User: Which surface of this Cyclophyllidea peptidylprolyl isomerase does my 63-residue minibinder cover?

Target: MLLTLAVGLVCVAGLNAEKLKEVEVEILGVPCRKFVQKGDYVHVFYVGRLYESKKQFDSNVGGEPIRITVGGGQVIAGWEEGLVGTCEGERRRLRIPSSMGYGARGYGDLIPPDSDLEFDIEVVRIDKRKEEF

Starting binder: VYTEEELEEYKKFLISLGFKEENVSVSLEPKPDGSFYPYVRVKLNKNELRLYEAYRELFEPKQ

The two are predicted to dock like this:
């Protein structure tokens, strides 16, 4: 009865790292007055890690913040979901399912296929995009 | 700069909106200079994040 043994092996779920189903957000914040909106330019520090192993694959801590346009399609979907509404000076930890990251393809040698991601992000400055009309 | 007491008020406000107590806490977080700074730590799923962002502006800090 190999089928029952195969079901028994499926309880590997108790030993596996959790797969993310949606973006999870942990906020380190204070009452907010200025926050990210789609179209804004944001200056951020970040540390990116593989969620399961916690292995760091990228960071700009110790250098200059990067400037990105929110909602411009320039970053993974999980970042855009996690950045909108972030206060200036706020820190967020984003846990991003692979479907909102680099998916089944991954990214070069740094991010394997189907990798869930964890980012620590700090928005140090928001330059509001001016909308005419 | 907020004190821990002021951030406990913010935590209570968030709980009054319906956020779970186990997901909201006042936390001291280290700065690079070795000091600690208080924050309100909030763990949220996607729907809770929308509620947080919609209603956090209603908080009236005491003077």
């Amino acid at each position: 009865m190999l089928l029952t043994l195969a079901v028994g092996l499926v309880c590997v779920a108790g030993l596996n790292a959790e797969k993310l189903k949606e973006v999870e957000v942990e906020i380190l914040g204070v009452p907010c007055r200025k926050f990210v909106q789609k179209g804004d330019y944001v200056h951020v520090f970040y540390v990116g890690r593989l969620y399961e192993s916690k292995k760091q694959f990228d960071s700009n801590v110790g250098g200059e913040p990067i400037r990105i346009t929110v909602g411009g399609g320039q970053v993974i979907a999980g970042w855009e979901e996690g950045l909108v509404g972030t206060c200036e000076g706020e820190r967020r930890r984003l846990r991003i399912p692979s479907s909102m990251g680099y998916g089944a393809r991954g990214y070069g040698d740094l991010i394997p296929p189907d990798s869930d991601l964890e980012f620590d992000i700090e928005v140090v400055r928001i330059d509001k995009r001016k909308e005419e009309f | 700069v907020y004190t821990e007491e002021e951030l406990e008020e913010y935590k209570k406000f968030l709980i009054s909106l319906g956020f779970k107590e186990e997901n909201v806490s006042v936390s001291l977080e280290p700065k690079p200079d070795g000091s600690f700074y208080p924050y309100v730590r909030v763990k949220l799923n996607k729907n809770e994040l929308r509620l947080y962002e919609a209603y956090r502006e209603l908080f009236e800090p005491k003077q």

Expert: It pairs with an exposed target strand and lays a helix across the neighboring loops. All structures and binding outcomes here are computed predictions, not measurements. Each variant is compared with the template, the best design so far.

User: Binder strand residue Y39 touches target L28, G29 and R91. Is Y39Q harmful or helpful?

Expert: Very harmful, by prediction. No reliable pose emerges, perhaps because glutamine cannot replace the ring's broad packing surface.

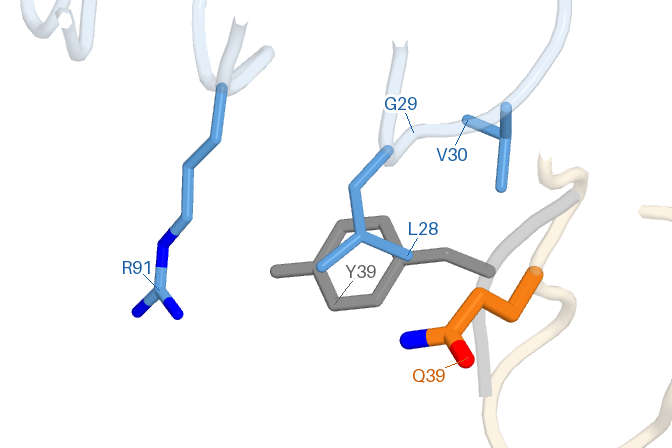
Y39Q near target L28, G29 and R91, with the old side chain gray, the new orange and target residues blue. The close-ups each come from a single predicted structure, whose polar contacts are dashed; only those that persist from model to model count as bonds in the text.

User: K46, in the binder's second helix, touches target E81. Does K46L gain or lose affinity?

Expert: It gains predicted affinity and becomes the template. Leucine meets target V23, plausibly a better nonpolar match, while binder R50 forms a salt bridge with target E81.

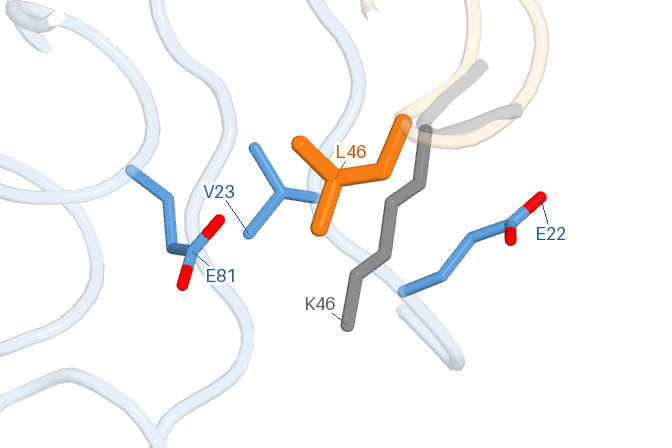
K46L near target V23 and E81.

User: Binder Y39 now covers target L28, G29 and V30. Would Y39Q improve this template?

Expert: Probably not; it looks far worse. Glutamine reaches only target L28, and binder L7 and F59 lose contacts, suggesting the ring supports the surrounding interface.

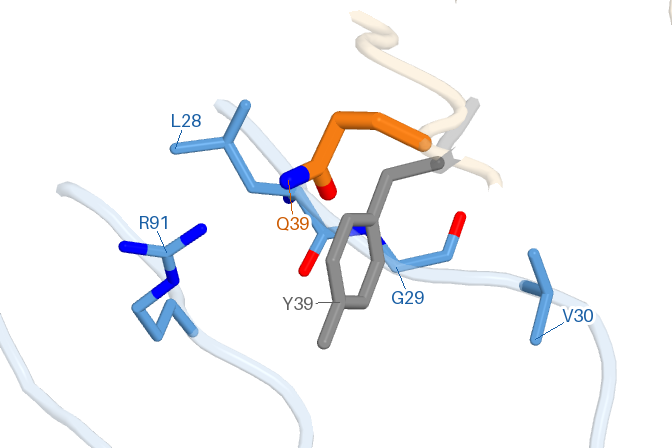
Y39Q near target L28, G29 and V30.

User: Binder V42 and R56 hydrogen-bond to the backbone of target I27 and G85, respectively. How would V42A/R56M fare?

Expert: Likely worse than the template. Alanine keeps the backbone bond and methionine touches target P31, but binder E53 loses its salt bridge to target R92. Neither substitution can be blamed alone.

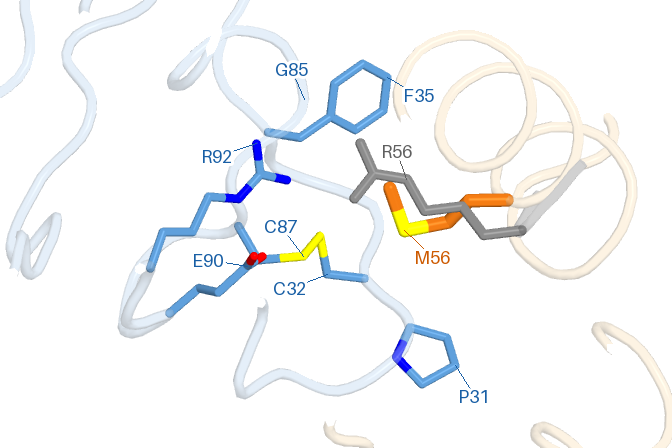
R56M near target P31, G85 and R92.

User: Binder R56 also sits near target R92, and binder loop residue F59 touches target P31. Does R56M/F59W help, hurt or do neither?

Expert: It is predicted to help, and both are kept. Methionine nestles against target P31, C32, F35 and C87; tryptophan retains the proline contact and adds a backbone hydrogen bond to target R33. Broader packing and less charge repulsion may both contribute.

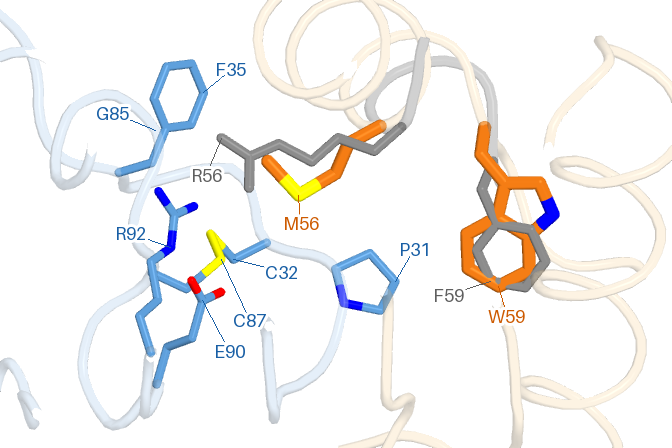
R56M/F59W near target P31, C32, F35 and C87.

User: Binder helix residue E57 contacts target R33 and F35. Does E57Q hold on as well?

Expert: Yes, and even better in the model, so it stays. Glutamine still touches target F35 but loses the backbone bond to R33. These contacts do not explain the gain.

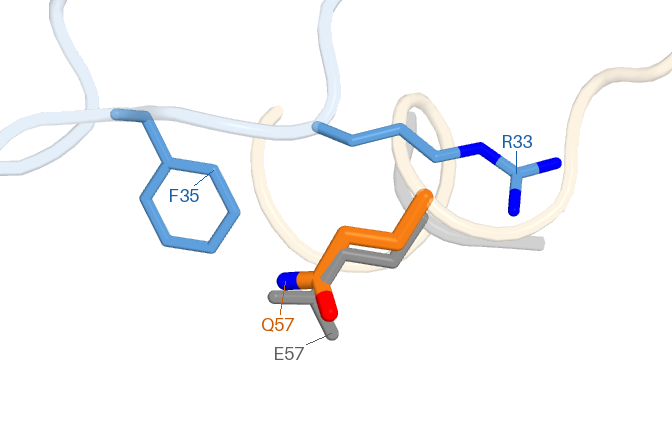
E57Q near target R33 and F35.

User: On the binder strand, R41 salt-bridges target E26 and touches L28; binder K43 also touches that glutamate. Is R41M/K43A harmful or helpful?

Expert: Predicted to be very harmful, leaving no dependable pose. Removing both positive charges beside target E26 is a likely cause.

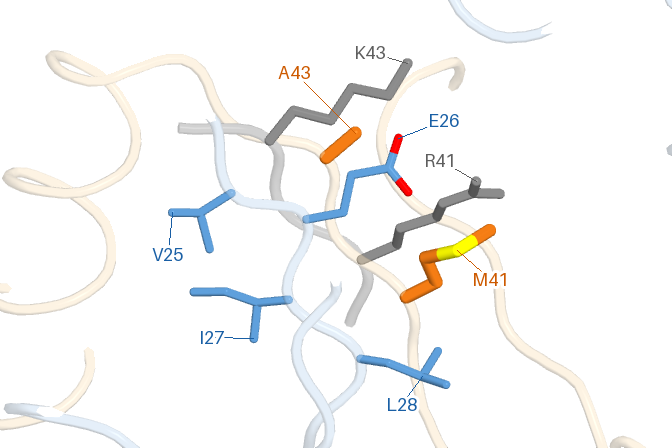
R41M/K43A near target E26 and L28.

User: Binder M56 rests against target P31, C32, F35 and C87. Does M56R gain or lose affinity?

Expert: It loses predicted affinity. Arginine bonds to the target backbone at V30 and G85 and salt-bridges target E90, but approaches target R92. Those polar bonds apparently cannot offset repulsion and lost packing.

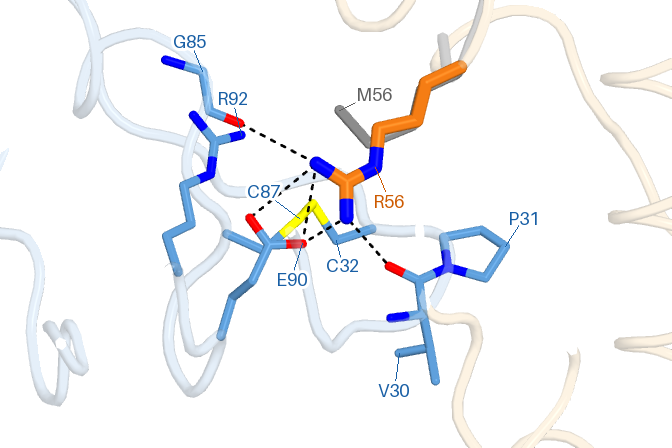
M56R near target V30, G85, E90 and R92.

User: L7, in the binder's first helix, touches target V30. Would L7F make the binder better?

Expert: Probably not; it looks far worse, with no convincing placement. The ring may be too bulky here.

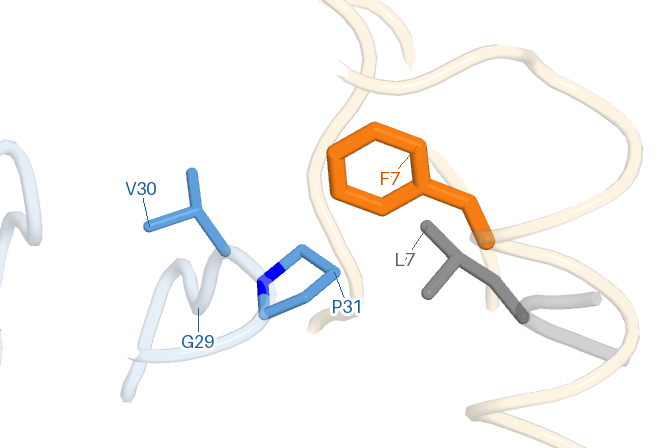
L7F near target V30 and P31.

User: Binder L7 touches target V30, while binder R50 bonds to target E81's backbone. How would L7A/R50H fare?

Expert: Likely far worse. Neither replacement keeps a stable target contact, possibly because both are too short, though their effects cannot be separated.

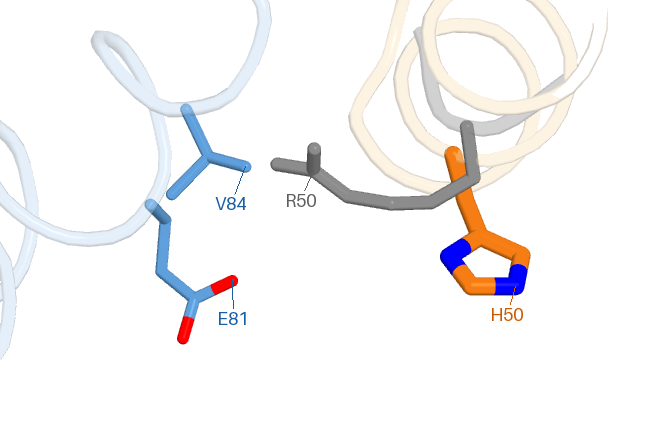
R50H near target E81 and V84.

User: Binder helix residue Y10 touches target P31; binder strand residue Y37 has no lasting contact. How do you rate Y10F/Y37K?

Expert: It helps in the prediction, and both carry forward. Phenylalanine keeps the proline contact, lysine stays unengaged, and binder E53 gains a bond to target G85's backbone. The cause is unclear.

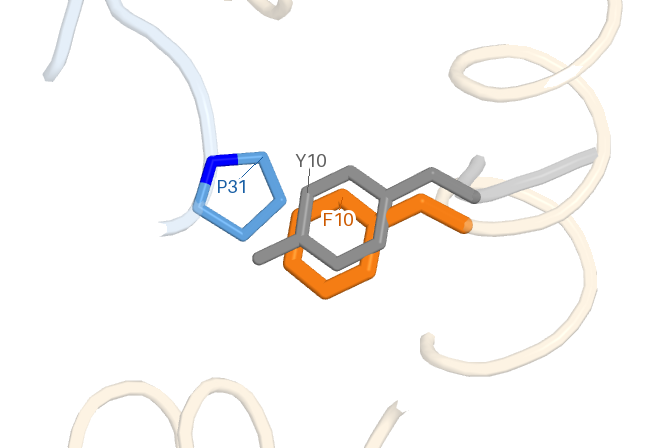
Y10F near target P31.

User: Binder L44 pairs with target V25 and touches I27; binder L46 touches target V23 and E81. Does L44R/L46K hold on as well?

Expert: No, it is expected to hold far less well, and no trustworthy pose appears. Two charges probably suit this largely nonpolar patch poorly.

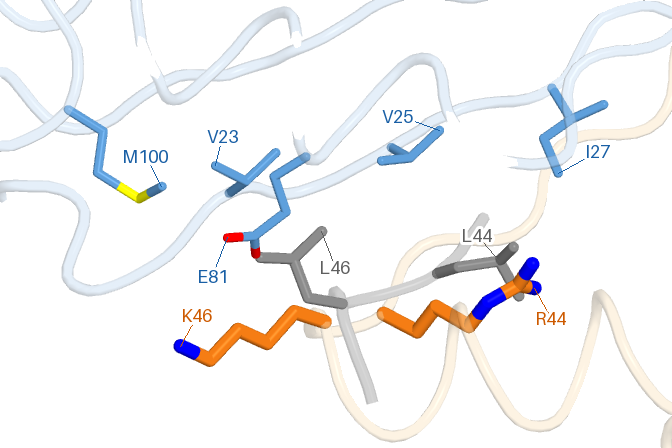
L44R/L46K near target V23, V25 and I27.

User: On the binder's second helix, L49 touches target G82, and E53 touches target V84 and G85. Is L49M/E53S harmful or helpful?

Expert: Neither; it is modelled as roughly neutral, so the template stands. Methionine adds target V25 and R92 while serine only grazes the loop, so gain and loss may cancel.

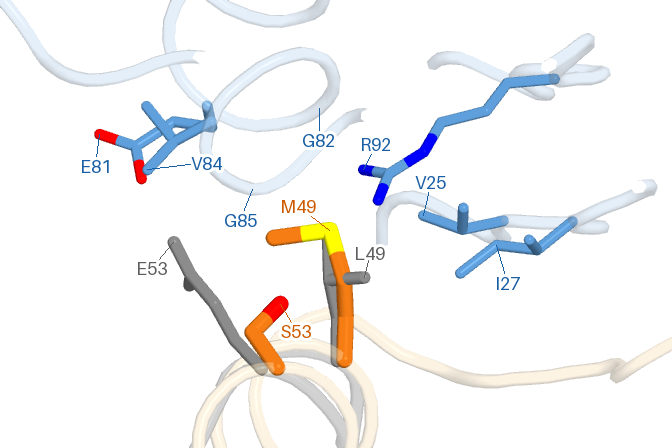
L49M/E53S near target V25, G82, V84 and G85.

User: Binder L7 and Y52 touch target V30 and I27, respectively. Does L7M/Y52F gain or lose affinity?

Expert: It loses computed affinity. Both contacts persist and methionine adds target P31, but binder L44, L49 and E53 lose packing, which suggests a shifted fit.

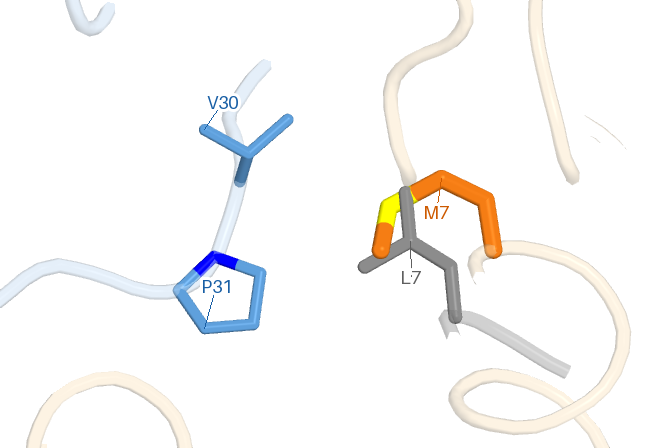
L7M near target V30 and P31.

User: Would M56I improve on binder M56, with its contacts to target P31, C32, F35 and C87?

Expert: Probably not; it looks worse. Only the backbone bond to target R33 remains. Branched isoleucine seemingly lacks methionine's flexible reach.

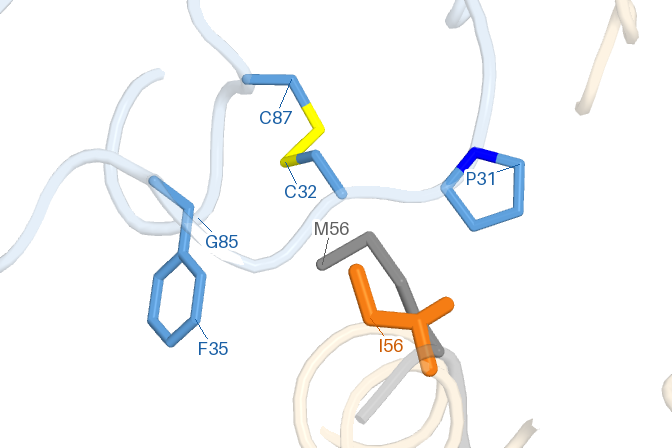
M56I near target P31, C32, F35 and C87.

User: Binder W59 lies against target P31 and bonds to target R33. How would W59Q fare?

Expert: Likely far worse, with no well-defined pose. An aromatic face against proline may anchor this loop.

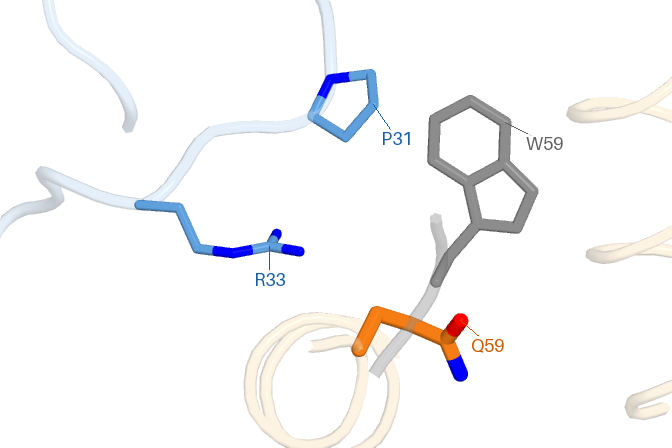
W59Q, laid onto the earlier design's pose, near target P31 and R33.

User: Binder F10 touches target P31, and binder E53 touches target V84 and G85. How do you rate F10I/E53R?

Expert: It hurts, by prediction. Isoleucine keeps the proline contact, and arginine reaches target F35 and E90 but nears R92. Repulsion, or packing lost at binder L7 and Y39, may outweigh the additions.

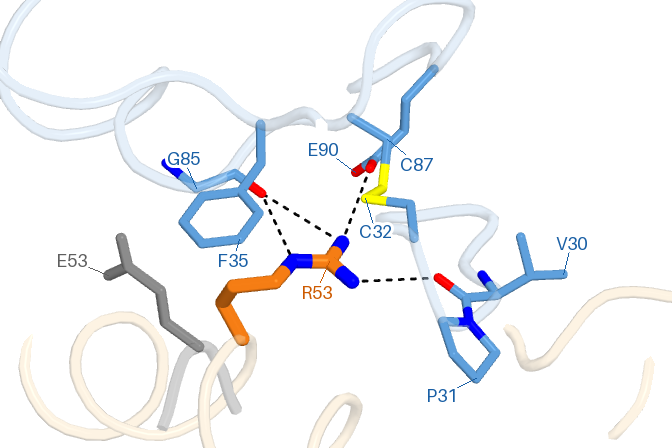
E53R near target F35, G85 and E90.

User: Binder V42 pairs with target I27, binder E53 touches target V84 and G85, and binder S27 and A54 lack regular contacts. Does S27V/V42A/E53I/A54K hold on as well?

Expert: Yes, even better in the prediction, and all four are kept. Isoleucine covers target F35, V84 and G85, valine brushes target L28, alanine preserves the backbone bond, and lysine remains unengaged. Isoleucine's nonpolar fit is plausible, but no substitution is isolated.

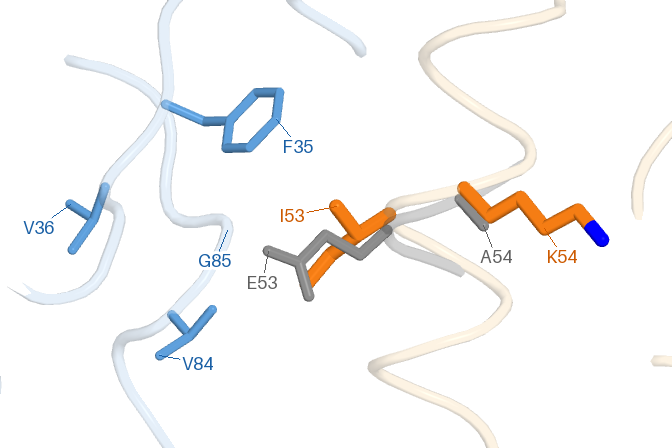
E53I/A54K near target F35, V84 and G85.

User: Which design is best overall?

Expert: That last variant, predicted to be far better than the start, carries Y10F/S27V/Y37K/V42A/K46L/E53I/A54K/R56M/E57Q/F59W.

Final binder: VYTEEELEEFKKFLISLGFKEENVSVVLEPKPDGSFKPYVRAKLNLNELRLYIKYMQLWEPKQ

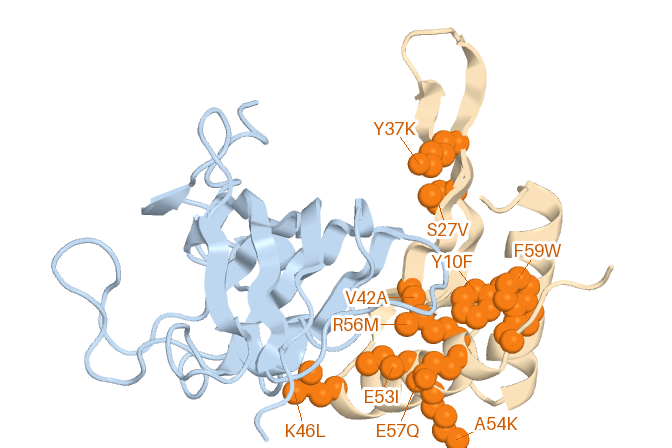
The final complex, with the target pale blue, the binder pale orange and changed side chains as orange spheres.

User: What does this target want from a binder?

Expert: The predictions favor a paired strand surrounded by nonpolar packing. Binder positions 40, 42 and 44 bond through their backbones to target G29, I27 and V25. That strand does best with aromatic Y39 and with positive charge from R41 and K43 facing target E26.

They also favor binder leucines at 7 and 46 against target V30 and V23, flexible methionine at 56 among target P31, C32, F35 and C87, and an aromatic at 59 against that proline. Neutral glutamine suits binder position 57, and isoleucine may suit 53.

On the binder, they disfavor glutamine at 39 or 59, phenylalanine at 7, arginine or isoleucine at 56, removing both charges at 41 and 43, and placing positive charges at both 44 and 46.